# Designing a minibinder for a Thermus YlxR domain

How does a small protein grip a site that is part bare backbone, part nonpolar patch and part charged loop? On this YlxR domain-containing protein from Thermus, a strand edge offers hydrogen bonds, a neighboring helix presents nonpolar side chains, and the flanking loops carry glutamates and arginine.

Target sequence: MKHVPIRMCVACRRRRPKGELLRILVTEEGFVIDPSGKRPGRGAYVCPDSPECRSEKRLRRFAGAKARALAEALAAYLGGEDGQGKDLPAG

Starting binder sequence: MITITIYKGGKRYTFRVFLARRDGKVPAIVYIFPENIDDEVFEEFRSIIRKLFKRFKEEEEEEQ

Computed backbone of the complex, before any changes:
């Protein structure tokens, strides 16, 4: 039987398979977006498919005063496509 | 956003760095980590970032 690692999103606290989450390294100087999931260090996870999980308000419990900067970086990395609405042929 | 480039072994490694300075406070430094780099290049990049972060902290303390 195959085990799928489960992690908790720091924004919404929902538990999801690790492969569905974006890893963020926590460092003294800030945060590192780690798409590979392989970099050594303390990791946190966030839902990449939910705009709410990259909002400043939802990230404040995890990131404190750095929440807006983290939200901006996540939006830039993920493309902010929740506001596009035109890119999916099936949609 | 700023870009930091490290040259090693004839290869060029580019890192995207986001500095979110708001309201004059110590900036949060968030960066996108390229895949498939070795630990030596990663450590060199982190050294650069730590120096930048330390400078921001020193500036904040001097204002107090």

All structures and outcomes here are computational predictions, with nothing measured in a laboratory.

At the start, the binder's third strand and the following loop pair with the backbone of target F31 and I33. Binder F18, A28, V30 and I32 lie against the target helix, while binder R46 and F53 reach the loop around target E29. Each variant is made from, and compared with, the best design so far.

## 1. Y31R/N36S/F53L

What happens when Y31R in the binder's third strand joins N36S in its loop and F53L in its helix?

Result: The combination is predicted to be neutral and is not kept. Binder Y31 pairs with the backbone of target F31 and I33 and touches target V32, whereas R31 meets target Y77 in a shifted pose. New contacts, including binder F42 with target L25, may offset the losses. Binder position 36 has no stable partner either way.

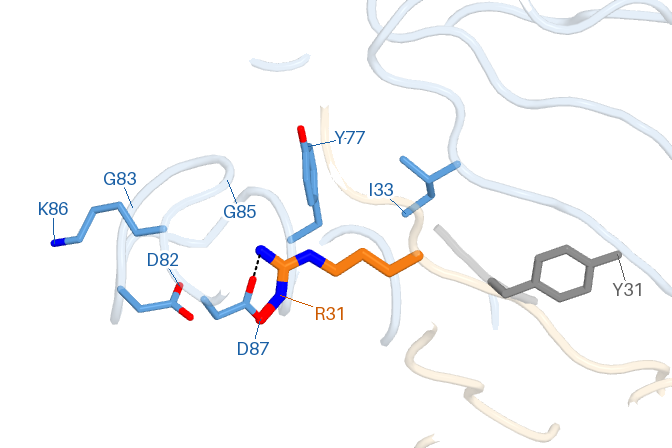
Binder Y31R near target I33 and Y77, with the old binder laid onto the new pose, the old side chain gray, the new one orange and target residues blue. Here and below, any dashes link polar atoms that lie close in one sampled model; the text goes by what most predictions agree on, which may be fewer bonds.

## 2. F53L

What does F53L do by itself?

Result: Predicted binding stays about the same, and the starting design remains. Binder F53 rests against target E28 and E29, while the smaller leucine makes no lasting contact. Binder F42 picks up target R39, which may compensate.

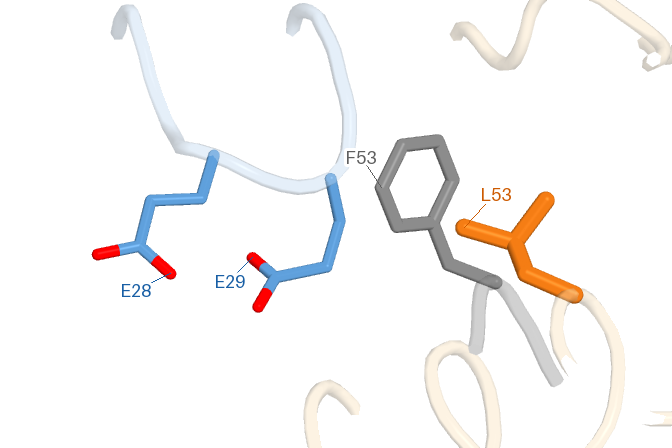
Binder F53L beside target E28 and E29.

## 3. I49K

How does the design respond to I49K, a positive charge in the binder's helix?

Result: The change is predicted to impair binding and is dropped. Binder I49 only grazes target E29, yet with lysine the complex cannot be modelled confidently. That faint contact does not explain the loss, although isoleucine may support the binder's own fold.

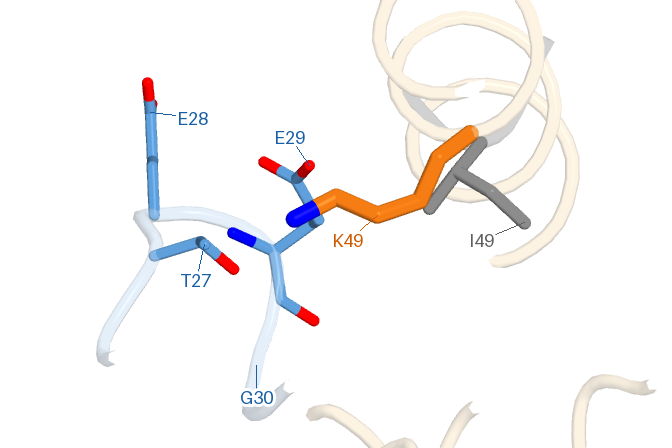
Binder I49K near target T27, E28, E29 and G30, with the variant laid onto the earlier pose.

## 4. I32L

Does it matter when I32L moves a side-chain branch in the binder's third strand?

Result: The modelled interface is essentially unchanged, so isoleucine stays. Both isomers lie against target Y77, suggesting that either shape suits this nonpolar spot. Binder F42 again gains contact with target R39.

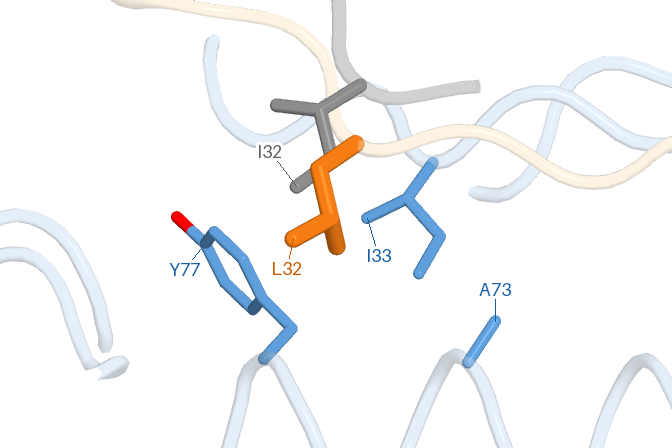
Binder I32L with target I33, A73 and Y77.

## 5. I29F/F33L

What follows when I29F adds a ring to the binder's third strand and F33L removes one just beyond it?

Result: The modelled interface improves, and both changes carry forward. Binder F29 keeps the backbone hydrogen bond to target F31 and adds one to target E29. Binder L33, like phenylalanine, touches target V32 and R39 and pairs with target I33. The longer strand pairing is a plausible cause, but neither change is tested alone.

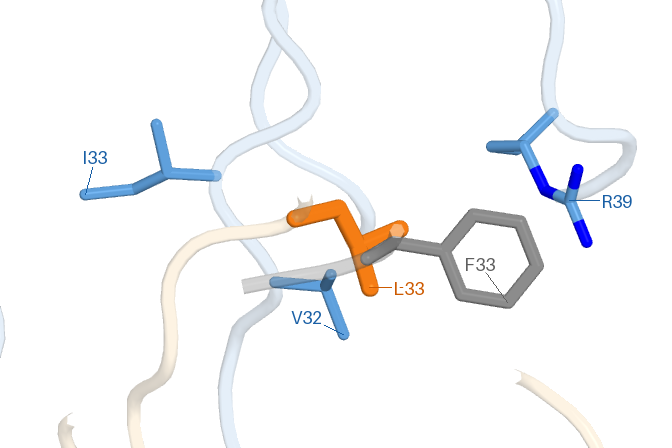
Binder F33L with target V32, I33 and R39.

## 6. R16H/F29H/E35T

How do two strand histidines, R16H and F29H, fare alongside the loop change E35T?

Result: Together they are predicted to diminish binding, and none is kept. Binder H16 lacks arginine's salt bridge to target E81. Binder H29 loses the backbone bonds to target E29 and F31. Binder E35 lies against target P35 and S36, whereas threonine only brushes P35. Any of these losses could contribute.

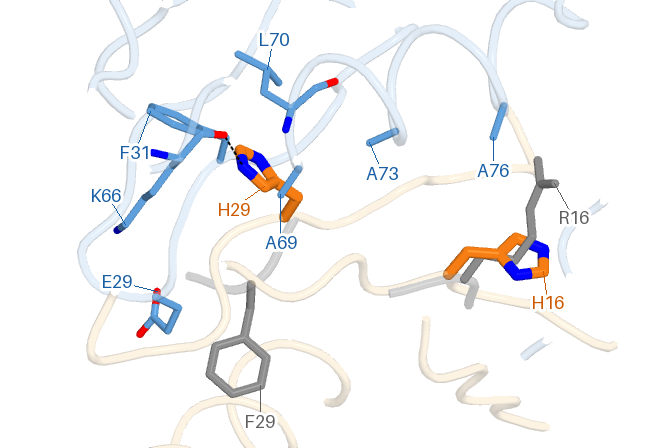
Binder F29H and R16H with target E29, F31, K66 and neighboring helix residues.

## 7. R16E/D39I/R46F

What if R16E reverses a charge on the binder's second strand while D39I and R46F remove two from its helix?

Result: The modelled interface deteriorates sharply, and the variant is discarded. The original residues form three salt bridges: binder R16 to target E81, binder D39 to target R39, and binder R46 to target E29. The replacements cannot make these pairs, and no reliable pose emerges. Lost charge complementarity is a likely reason, though each change's share is unknown.

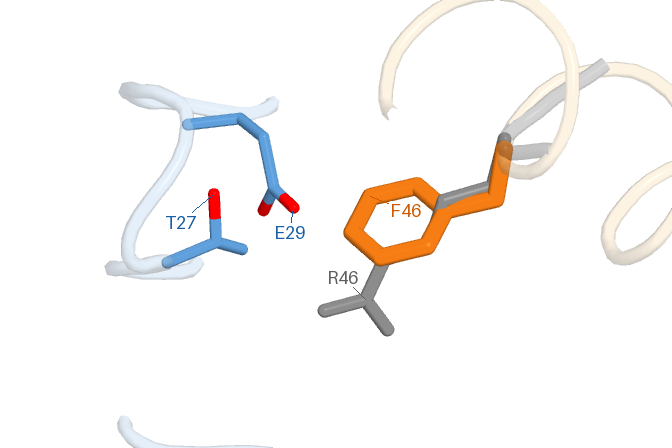
Binder R46F near target T27 and E29.

## 8. Y31A/D38P/F53L

What comes of trimming two binder rings with Y31A and F53L while D38P places proline in the loop?

Result: Little changes in predicted binding, so the best design so far stands. Binder A31 retains the backbone pairing but loses target V32, and binder L53 keeps target E29 but loses E28. Binder P38 skims target R39, where aspartate has no regular contact. Fresh packing by binder F29 on target E29 and G30, and binder I32 on target A73, may balance the losses.

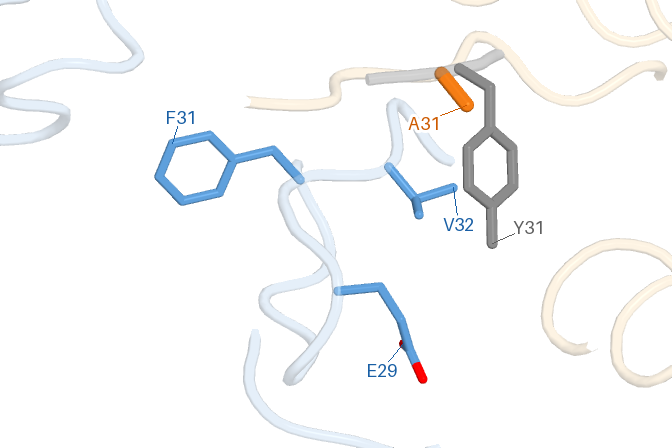
Binder Y31A with target E29, F31 and V32.

## 9. P27S

What is the effect of P27S, early in the binder's third strand?

Result: This change is predicted to boost binding and is adopted. Binder P27 makes marginal contact with target E29, and serine has no consistent partner, but binder A20 now meets target K66. The benefit may be indirect, with the removal of proline's backbone constraint letting the strands settle differently.

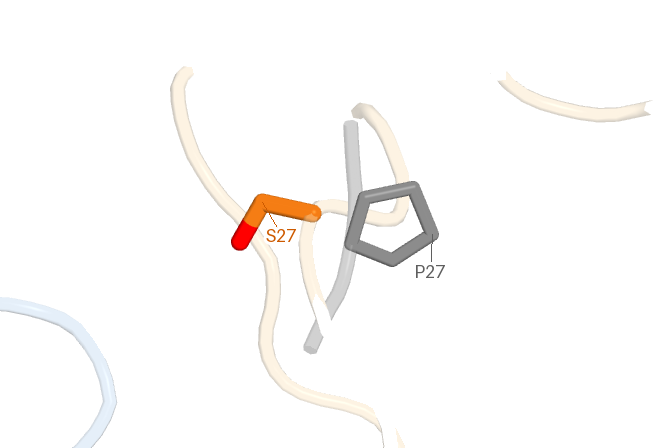
Binder P27S, with no target residue close enough to be drawn.

## 10. L33Y

How does L33Y, a hydroxyl-bearing ring just past the binder's third strand, affect the design?

Result: It is predicted to be deleterious, so leucine stays. Binder Y33 touches target V32, D34, P35 and R39 and hydrogen-bonds to target D34, S36 and R39. However, leucine's backbone bond to target I33 disappears. Strand pairing may be worth more here than the added polar contacts, which must compete with water.

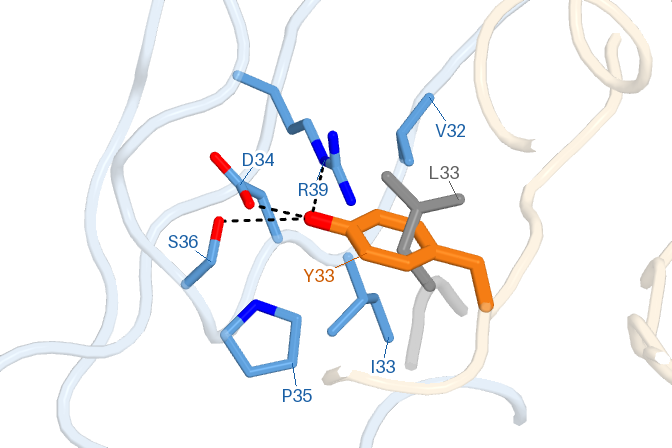
Binder L33Y with target V32, I33, D34, P35, S36 and R39.

## 11. V30W/I37E

What happens when V30W enlarges a binder strand residue and I37E adds an acid to the loop?

Result: Predicted binding falls steeply, and both changes are rejected. Binder V30 nestles among target F31, A69, L70 and A73, and the backbone of binder I37 bonds to target R39. The variant has no dependable placement. Tryptophan may be too large for valine's pocket, but the glutamate could also contribute.

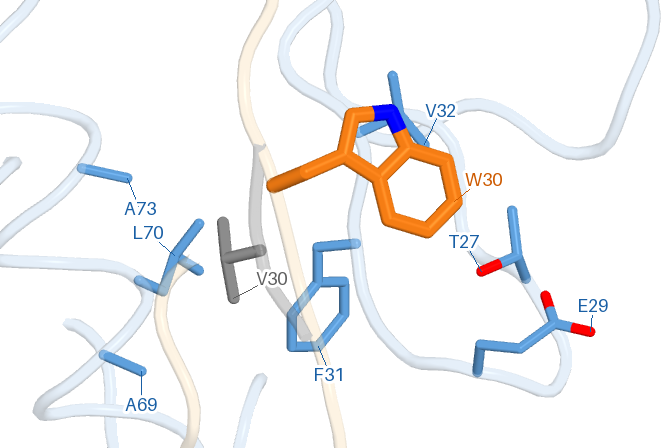
Binder V30W near target F31, A69, L70 and A73, with the variant laid onto the earlier pose.

## 12. R21Y/I37V/R50K

How does the binder fare with R21Y in its second strand, I37V in its loop and R50K in its helix?

Result: The trio is predicted to improve binding and is carried forward. Binder position 21 still grazes target A65, and V37 preserves the backbone bond to target R39. Binder K50 gives up arginine's salt bridge to target E29, while binder R46 gains packing there. Binder I32 and L33 add contacts with target A73 and D34, respectively, as binder E35 leaves target P35. This repacking may explain the gain, which cannot be assigned to one change.

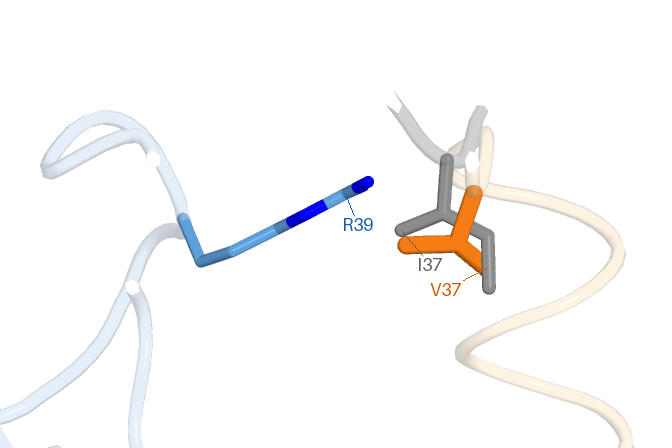
Binder I37V beside target R39.

## 13. T3I/F53L

What does F53L do now, paired with T3I in the binder's first strand?

Result: The modelled interface deteriorates, and the pair is set aside. Binder position 3 has no stable target contact in either form. Binder L53 loses target E28 and scarcely reaches E29, and packing on that glutamate passes from binder R46 to K50. Because F53L is neutral earlier, the loss may reflect T3I or a greater reliance on the ring in this background.

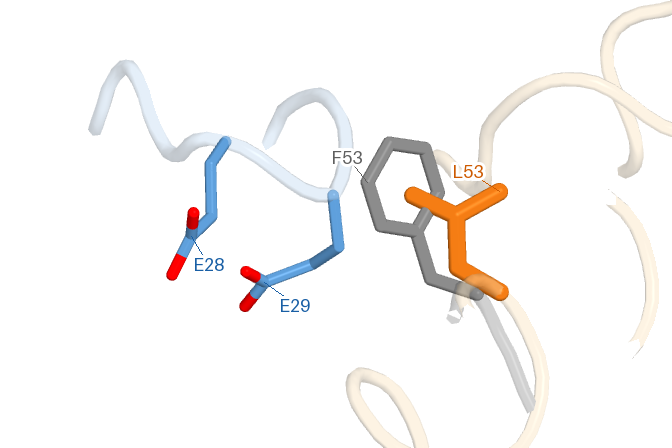
Binder F53L with target E28 and E29.

## 14. Y31A

What happens when Y31A is the binder's only change?

Result: Alanine is predicted to diminish binding, so tyrosine remains. The backbone bonds to target F31 and I33 survive, but this position's packing on target V32 goes. Binder R46 and F53 also lose packing on target E29 and E28, respectively. New contacts from binder F29 to target E29, G30 and V32 apparently fall short of compensating. Variant 8 tolerates alanine, but with other changes and another background.

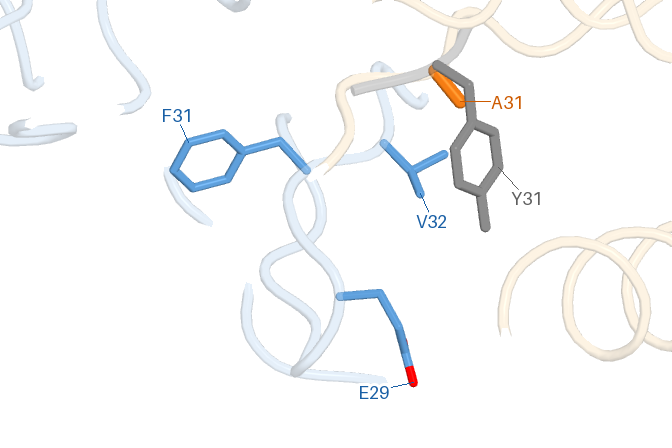
Binder Y31A beside target E29, F31 and V32.

## 15. Y31P/L33V

How does the binder's pairing segment respond to Y31P with L33V?

Result: The pair is predicted to be neutral and is not adopted. Binder P31, lacking an amide hydrogen, loses the bond to target F31 but still pairs with target I33 and touches V32. Binder V33 keeps its backbone bond while shedding leucine's packing. These contacts do not explain why the losses cost so little.

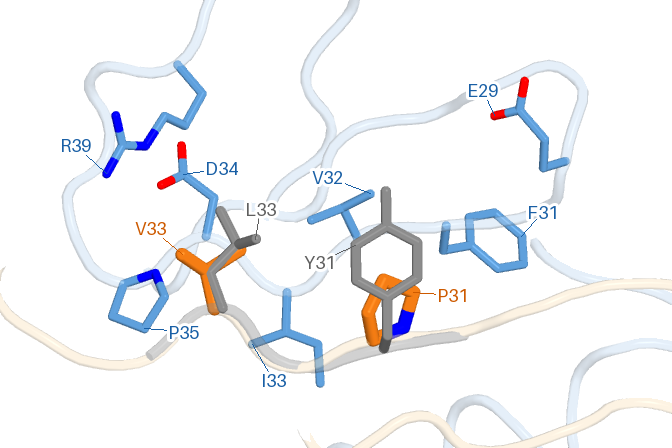
Binder Y31P and L33V with target F31, V32, I33, D34 and R39.

## 16. Y31L/I32F

What if Y31L and I32F move the aromatic ring one place along the binder's strand?

Result: This is predicted to impair binding severely, and neither change is kept. Binder L31 retains tyrosine's contacts, and binder F32 adds target A76 to I33, A73 and Y77. Meanwhile, binder R46 and F53 lose some packing on the target's acidic loop. The bulkier F32 may disturb the fit, but the contacts hardly account for so large a drop, and neither change is isolated.

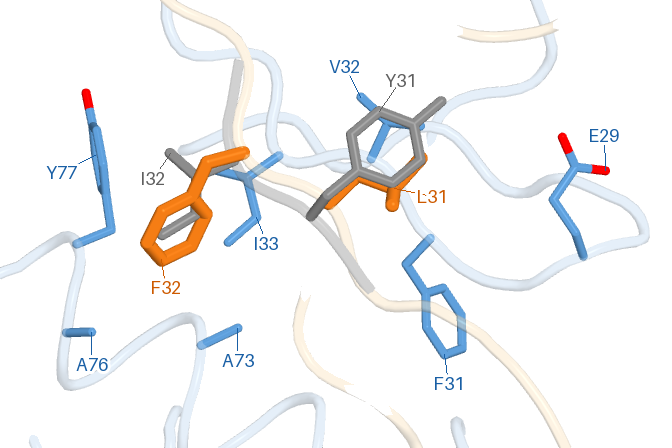
Binder Y31L and I32F with target V32, I33, A73, A76 and Y77.

## 17. N36G

What does N36G do by removing a side chain from the binder's loop?

Result: The change is predicted to be beneficial and is retained. Neither residue holds a contact with the target, but binder F42 gains packing on target V32. Glycine's backbone freedom may help the loop position the following helix.

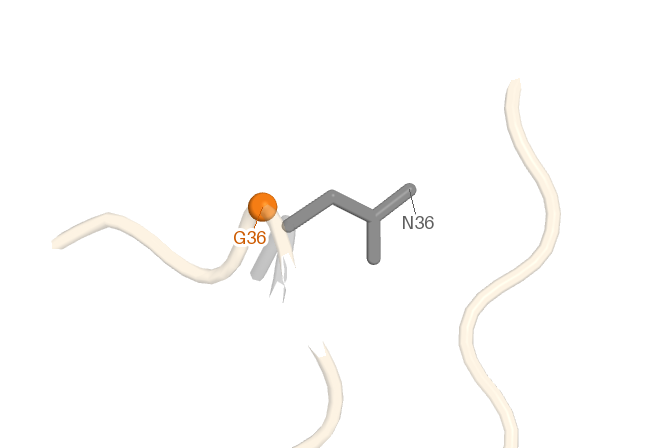
Binder N36G, with no target residue near enough to be shown.

## What this target wants from a binder

The best design overall is variant 17, which carries R21Y/P27S/I29F/F33L/N36G/I37V/R50K. Its interface is confidently modelled and is predicted to be far better than the starting one.

Final binder sequence: MITITIYKGGKRYTFRVFLAYRDGKVSAFVYILPEGVDDEVFEEFRSIIKKLFKRFKEEEEEEQ

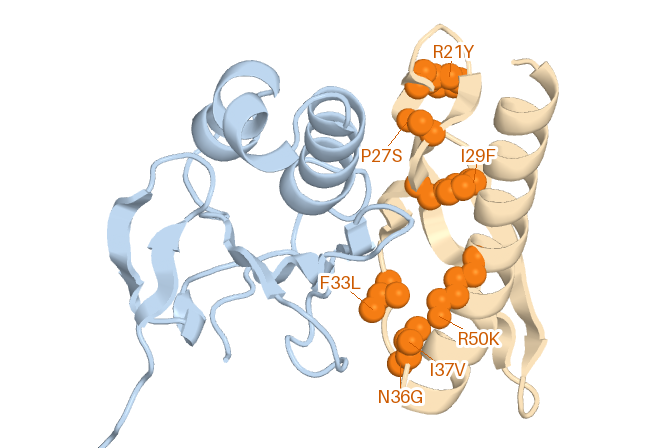
The final complex, with the target pale blue, the binder pale orange and side chains that differ from the start as orange spheres.

The predictions favor backbone pairing from binder positions 29, 31 and 33 to target E29, F31 and I33, with phenylalanine, tyrosine and leucine at those binder positions. Between them, compact aliphatic residues suit the target's nonpolar patch: valine at 30 and isoleucine or leucine at 32. Binder F18, A20 and A28 cover more of the target helix.

Around this core, the favored design pairs binder D39 with target R39 and binder R46 with target E29. Binder F42, I49 and F53 add nonpolar packing, and the backbone of binder V37 holds target R39. Serine at binder position 27 and glycine at 36 appear to help indirectly.

The predictions disfavor lysine at binder position 49, tyrosine at 33 and alanine alone at 31. Bulky rings at 30 or 32 and removal of several salt bridges also look risky, although that evidence comes only from combined changes.